# Substitutions in a nanobody against an SMP-30/Gluconolactonase/LRE-like protein

The binder covers a surface of β-strands and neighbouring loops that mixes aromatic, aliphatic and charged side chains. This surface belongs to a bacterial SMP-30/Gluconolactonase/LRE-like region domain-containing protein, and the binder is a 122-residue nanobody (VHH). All structures and outcomes here are computed predictions, and no binding has been measured.

Target sequence: MDRYEGKRLNRPNDVVCKSDGSLWFTDPGLRVPLAERELPYAGVYRIAADGVVTLMADCEYPNGLAFSPDERTLYVANTRWTAYIHAFELDAAGKVLRRRIFADMSSDEPDGVPDGMKVDVEGRVYCTGPGGTWVFAADGRRLGIIRTPEIPANLAFGGPDLKTLFFTARTSIYTLRVTTPGQPHPWYRVRKG

Starting nanobody: QVQLQESGGGLVQPGGSLRLSCSASGSIPFIFSMGWYRQALGKQRELVANINYREIADYIDSVKGRFTISRDNAKNMVYLQMNSLKPEDTAVYFCNAVVILDLATGEYDKYWGQGTQVTVSS

This is the structural model for those sequences.
């Protein structure tokens, strides 16, 4: 990760689409200048279909984000100053009901921070981090770390069966075949039927 | 309920040192992390330093090398040693804690102290 000044990382970092058509994104430094209702600056934001932007949860340094398969949980990687993954439990309207520490990602590894994140159809959470890409069960138990020659910043499921992980690193893209597919785009999930 | 109490603020000349302390008391299941934020007059509150339960610390760049955060888990204390203080460090310093309320689920909340004034002035 090309980071030195924390302020250079205070830009919108990642975005995900929910099945209801809303867009959810992380911004470590977005300001929303509302009159008497100025919102916290770093956090997870939602863009409704009508374009209204709402701060859904404050975070120290939010980065990668991904929904659980049932969209009742939103996972958000916290890059700094404490390395961990938030789990925000949502109601049907997208309001945050509870917040939990899904997983501690602090490490003695010299390189890597919580950054890109994806969730597969079984609810496993993949998050790039110290030493590689950390893989967690839906209950937060760490299943392992996928190590690549370079620490990736992000990842994606791809291929015709969504069973190829692509890891984007500074100089290369690395791939790995997996047995559980990633989640299809919400547009395609709604059209199943 | 968790209560945080800061101490150690004061007036100091440029180049001087201060040590801030913060104690956590009350019903405390588990402190995941503690940290220091500061708010200068007319500015927004900013994170300065944070330390988690494994004593892994991080800092904003402007204080790195001058400030040191540490914690004493047995006493539920966090400290901020501030050396080589500059006028730009003048602010109210707030202690913050992320406390896990339910160990089985990981549910957490954030708690704040009342703040302690640090003034660096010739």

Numbering runs sequentially along each chain and follows no antibody scheme. Substitutions are always in the binder, and target residues are marked as such, which matters because both chains have a D58. Each variant is built on the running best, initially the starting nanobody, and compared with it.

## 1. D58L

D58L in CDR2 sharply decreases predicted affinity. In the starting design, binder D58 forms a salt bridge with target R80 and lies against target W81. Leucine is similar in size but cannot pair with arginine. The variant has no reliable pose, so the missing charge is only a plausible explanation.

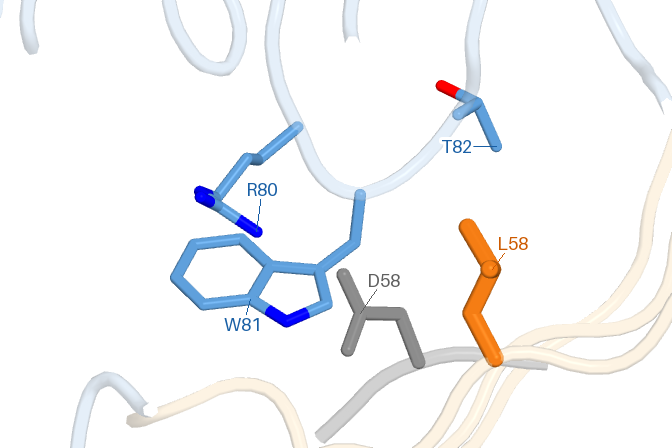
D58L near target R80, W81 and T82, with the old side chain in gray, the new one in orange and target residues in blue. Each close-up shows one of several predicted models, with close polar atoms joined by dashes; the text counts only contacts that most of the models share.

## 2. R54V/D58W

The CDR2 pair R54V/D58W also brings a large decrease in predicted affinity. Binder R54 originally hydrogen-bonds to target S106, including its backbone, while binder D58 pairs with target R80. Valine has no polar side-chain group, and tryptophan is bulky and uncharged. No dependable pose emerges, and the two effects cannot be separated.

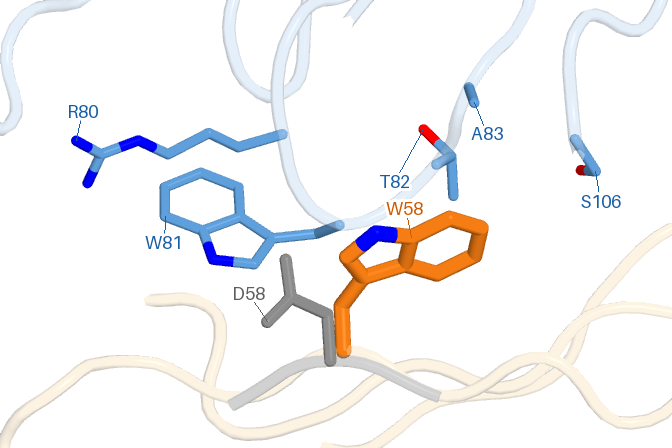
D58W with target R80, W81, T82, A83 and S106.

## 3. D58N

With D58N, predicted affinity decreases. Asparagine stays against target W81 and hydrogen-bonds to its backbone, but the salt bridge to target R80 is gone. Also lost are the backbone hydrogen bond from binder Y59 to target R80 and the salt bridge from binder K110 to target E60. Because asparagine nearly matches aspartate in shape, the result suggests that the negative charge itself matters.

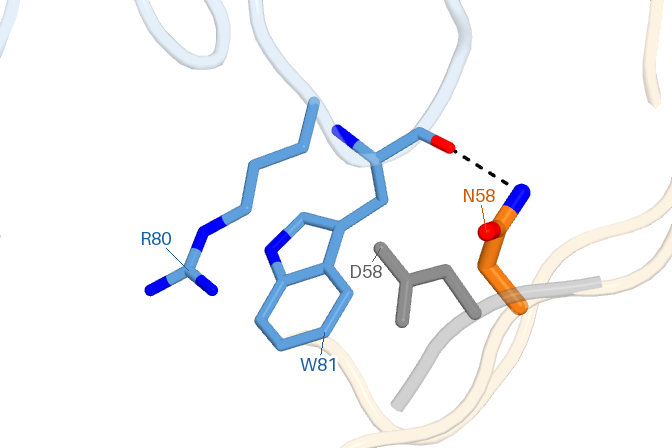
D58N beside target R80 and W81.

## 4. Y108W

Y108W in CDR3 decreases predicted affinity by a wide margin. The tyrosine hydrogen-bonds to target H86, rests on target R99, R100 and I101, and pairs backbone to backbone with target R99. The larger indole may not suit this closely surrounded site, but the variant's pose is too uncertain to show what happens.

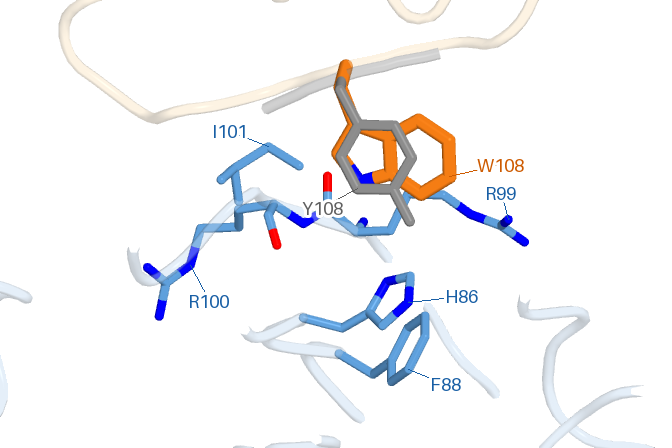
Y108W laid onto the earlier design's pose, with target H86, F88, R99, R100 and I101.

## 5. E107D

Predicted affinity is essentially unchanged by E107D in CDR3. The glutamate lies against target R98, whereas the shorter aspartate forms a salt bridge with it. The new ion pair brings no evident benefit, perhaps because both acids already offer the same charge to the arginine. E107 is retained.

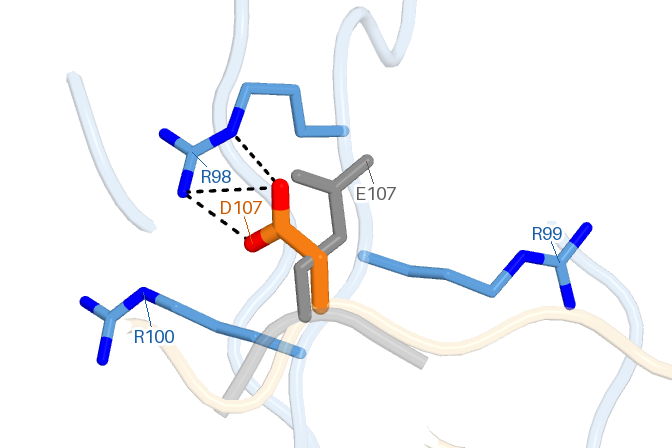
E107D with target R98, R99 and R100.

## 6. G106N

G106N in CDR3 increases predicted affinity. Glycine engages target I101 only through a hydrogen bond between the two backbones. Asparagine preserves that bond, adds another to the backbone of target I101 and packs against the same residue. A small polar side chain appears to reinforce an existing backbone pairing. This variant becomes the running best.

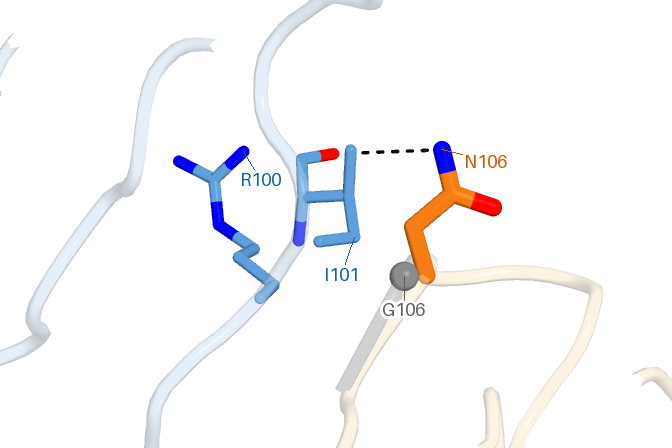
G106N next to target R100 and I101.

## 7. K110M

Predicted affinity decreases with K110M in CDR3. The lysine forms salt bridges with target D58 and E60, although it also sits near the like-charged target R99. Methionine gives up these interactions and touches target C59 instead.

Elsewhere, binder R45 meets target Y41 and binder Y108 gains a hydrogen bond to target R99, but binder D58 and Y59 lose their bonds to target R80. Pairing with the acidic patch seems to be worth more than relief from the nearby positive charge.

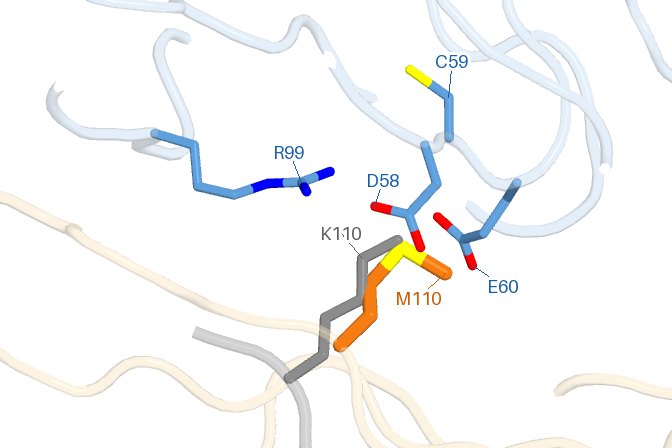
K110M among target D58, C59, E60 and R99.

## 8. D109W

A steep decrease in predicted affinity follows D109W in CDR3. In the running best, binder D109 forms a salt bridge with target R99. The tryptophan finds no consistent contact with the target, and the nanobody adopts a different pose. Lost charge, added bulk or both could be responsible.

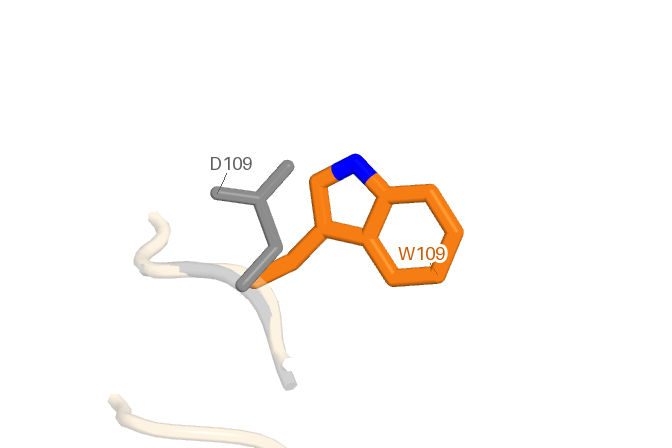
D109W, with the old binder laid onto the new pose and no target residue close enough to be drawn.

## 9. N50Y/Y108F

Together, N50Y in CDR2 and Y108F in CDR3 greatly decrease predicted affinity. Binder N50 touches target W81 and hydrogen-bonds to target T82; tyrosine contacts both but lacks the hydrogen bond. Phenylalanine at 108 keeps the packing and backbone pairing along target R99 to I101, yet without a hydroxyl it can only lean on target H86. Each substitution trades a polar bond for packing, and either could account for the result.

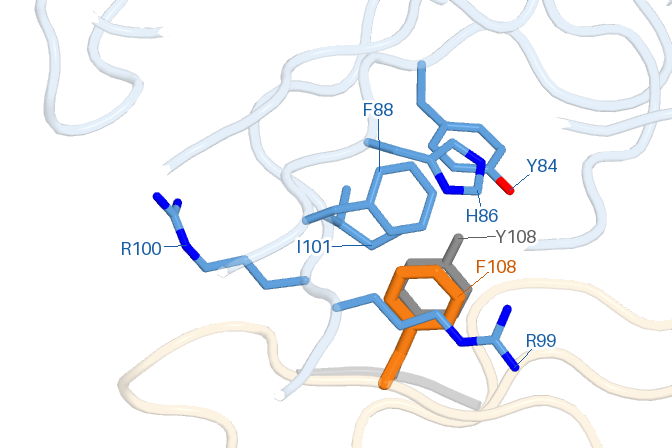
Y108F with target Y84, H86, F88, R99, R100 and I101.

## 10. Y53L/V98F

The combination of Y53L in CDR2 and V98F in CDR3 decreases predicted affinity. Binder Y53 lies against target D104 and hydrogen-bonds to it, whereas leucine holds no stable contact. Binder V98 only grazes target E60 and I101, and phenylalanine reaches both, as well as target Y84.

Hydrogen bonds appear from binder Q44 to target R31 and from binder N50 to the backbone of target W81, while binder R54 loses its bond to the backbone of target S106. Losing the tyrosine may outweigh the added packing, though neither substitution is tested alone.

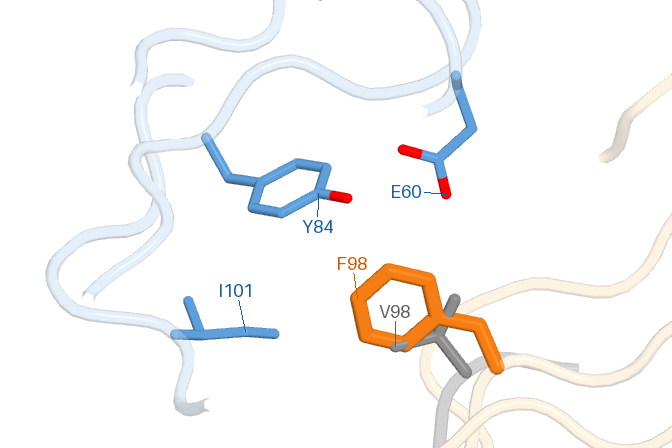
V98F facing target E60, Y84 and I101.

## 11. V98L

V98L increases predicted affinity. Where valine hardly reaches the target, the longer leucine settles against target Y84 and I101. These aromatic and aliphatic side chains are natural partners for a nonpolar residue, so the gain probably comes from filling space between them. The running best now carries V98L/G106N.

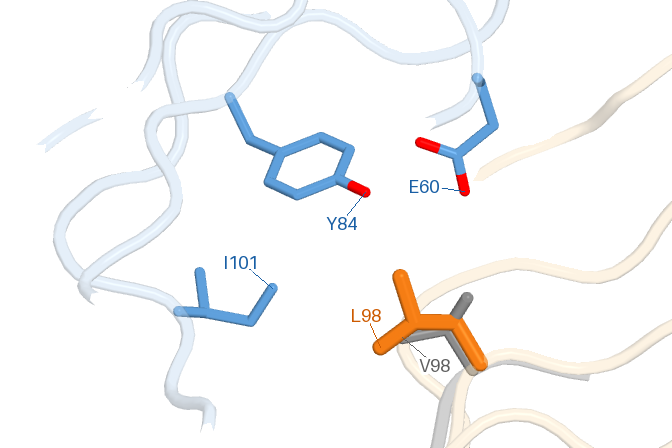
V98L with target E60, Y84 and I101.

## 12. I56L/K110L

For I56L/K110L, in CDR2 and CDR3, predicted affinity decreases substantially. Position 56 remains marginal, brushing target S106 with either side chain. Leucine at 110 touches target E60 but cannot replace the lysine's salt bridges to target D58 and E60.

The pose shifts, and binder D58 and Y59 let go of target R80, although binder Y108 gains a hydrogen bond to target R99. The resemblance to K110M points to the lost lysine, without excluding a role for I56L.

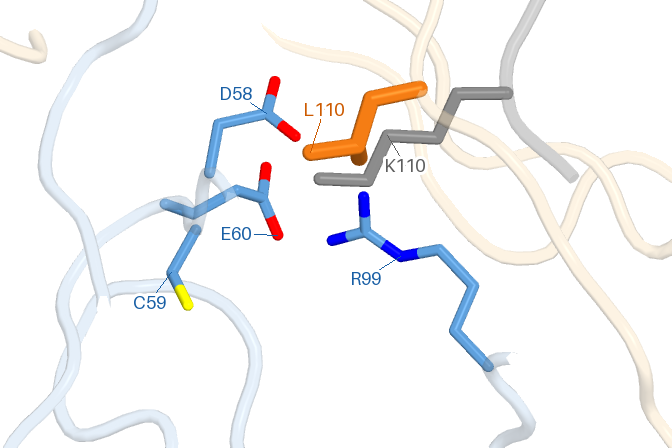
K110L near target D58, C59, E60 and R99.

## 13. Y108W

On the V98L/G106N background, Y108W produces a large decrease in predicted affinity, as it did in the starting design. This time a pose can be examined. Tryptophan keeps a hydrogen bond to target H86, the backbone pairing with target R99 and the packing along target R99 to I101. It even adds packing on target H86 and a further bond from its backbone to target R99.

Binder I56 gains contact with target S107, and binder D58 stops packing against target R80. These modest changes do not explain so large a loss.

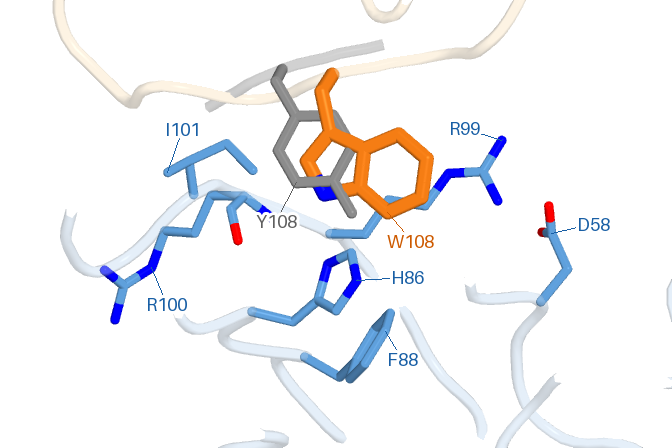
Y108W with target D58, H86, F88, R99, R100 and I101.

## 14. D109T

D109T decreases predicted affinity. Threonine loses the salt bridge to target R99 and has no persistent target contact. Binder Y59 and Y108 gain hydrogen bonds to target W81 and R99, respectively, but binder K110 loses its salt bridge to target E60 and binder D58 its packing on target R80. Since small and large neutral replacements both fare worse, the charge at 109 probably contributes.

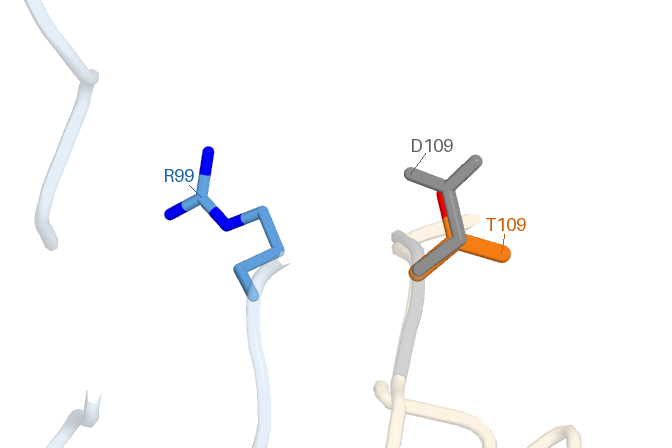
D109T beside target R99.

## 15. N106Y/K110R

Predicted affinity decreases when N106Y and K110R are combined in CDR3. Tyrosine retains the backbone pairing and packing with target I101 but drops the additional hydrogen bond made by asparagine. Arginine keeps the salt bridges to target D58 and E60 and adds a hydrogen bond to target Y84, while coming close to the positive target R99. The lost bond or the charge repulsion could be at fault, so the effect of arginine alone remains open.

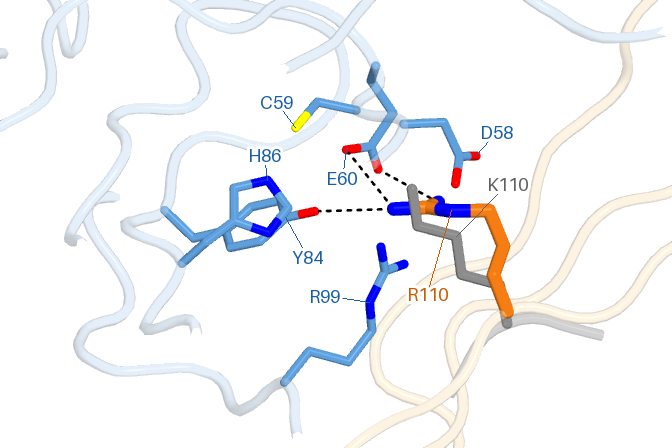
K110R among target D58, C59, E60, Y84, H86 and R99.

## 16. N52T/N106G

N52T in CDR2, joined by the reversion N106G, strongly decreases predicted affinity. In the running best, binder N52 only skims target T82 and S106, while threonine packs against target T82. Glycine at 106 leaves just the backbone pairing with target I101, and binder Y53 no longer packs on target D104. Undoing the earlier gain at 106 likely contributes, but the share due to N52T is unknown.

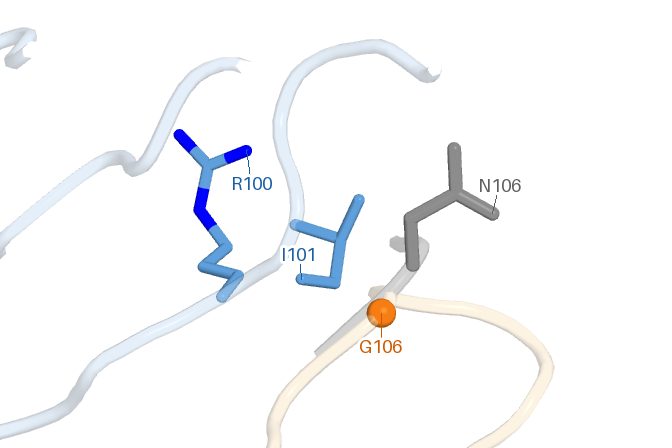
N106G next to target R100 and I101.

## 17. D58G/L98Q

The D58G/L98Q variant shows a decrease in predicted affinity. Glycine gives up the salt bridge to target R80 and keeps only a faint contact with target W81. Glutamine exchanges leucine's packing on target Y84 and I101 for a hydrogen bond to target Y84.

Binder N50 gains a hydrogen bond to target E60 and binder N52 packs on target T82, but binder F32 leaves target T82 and binder Y59 loses its bond to target R80. Both substitutions remove features that were favoured earlier, so both may contribute.

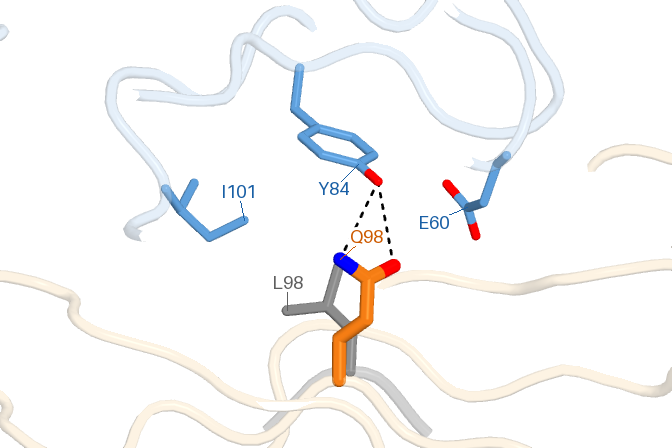
L98Q with target E60, Y84 and I101.

## 18. F32Y/S33H

Predicted affinity increases with F32Y/S33H in CDR1. Tyrosine preserves the phenylalanine's packing on target T82, Y84 and I101 and turns its contact with target D104 into a hydrogen bond. Binder S33 scarcely reaches target T82, whereas histidine hydrogen-bonds to target E60 and T82 and packs against both, along with target Y84. Rings with polar groups seem well suited to this mixed surface, although the gain cannot be divided between them. Both substitutions are kept.

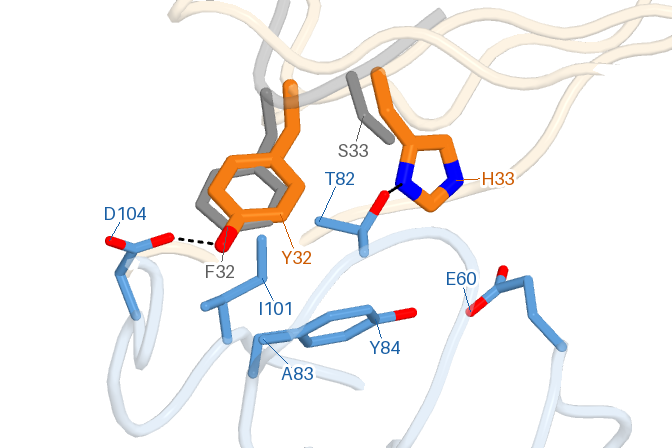
F32Y/S33H with target E60, T82, A83, Y84, I101 and D104.

## The resulting design

The best design overall carries F32Y/S33H/V98L/G106N. Its predicted affinity is much higher than that of the starting nanobody, and its interface is modelled with confidence.

Final sequence: QVQLQESGGGLVQPGGSLRLSCSASGSIPFIYHMGWYRQALGKQRELVANINYREIADYIDSVKGRFTISRDNAKNMVYLQMNSLKPEDTAVYFCNALVILDLATNEYDKYWGQGTQVTVSS

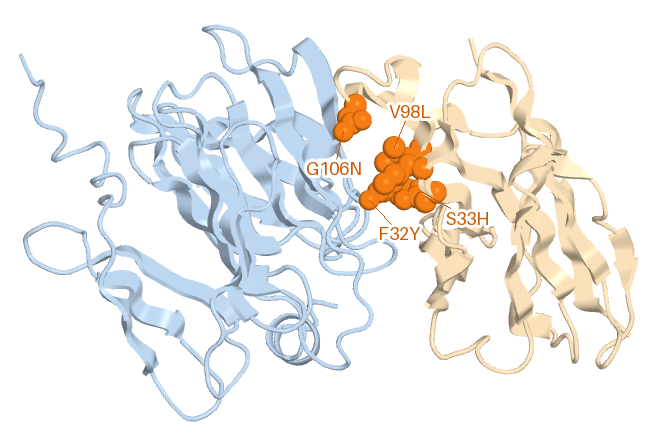
The whole final complex, with the target in pale blue, the binder in pale orange and side chains that differ from the start as orange spheres.

## What this target wants from a binder

The predictions favour complementary charges at separate sites: aspartate at binder 58 for target R80, and lysine at binder 110 for target D58 and E60. Aspartate is also preferred at binder 109, although its salt bridge to target R99 is not evident in the final model. Binder 107 accepts either acid.

Along target R99 to I101, the predictions favour backbone pairing supported by asparagine at binder 106 and tyrosine at 108, which also reaches target H86. Leucine at binder 98 suits the nonpolar surface of target Y84 and I101. Tyrosine at 32 and histidine at 33, tested only as a pair, combine packing with hydrogen bonds to target D104, E60 and T82. Binder N50, N52, Y53 and R54 supply polar contacts worth provisionally keeping, since they were changed only alongside other positions.

The changes to avoid, according to the predictions, are neutral replacements at binder 58, 109 or 110 and tryptophan at 108. Extra contacts do not guarantee higher predicted affinity, and the favoured substitutions add packing or hydrogen bonds while leaving the charged residues and backbone pairing in place.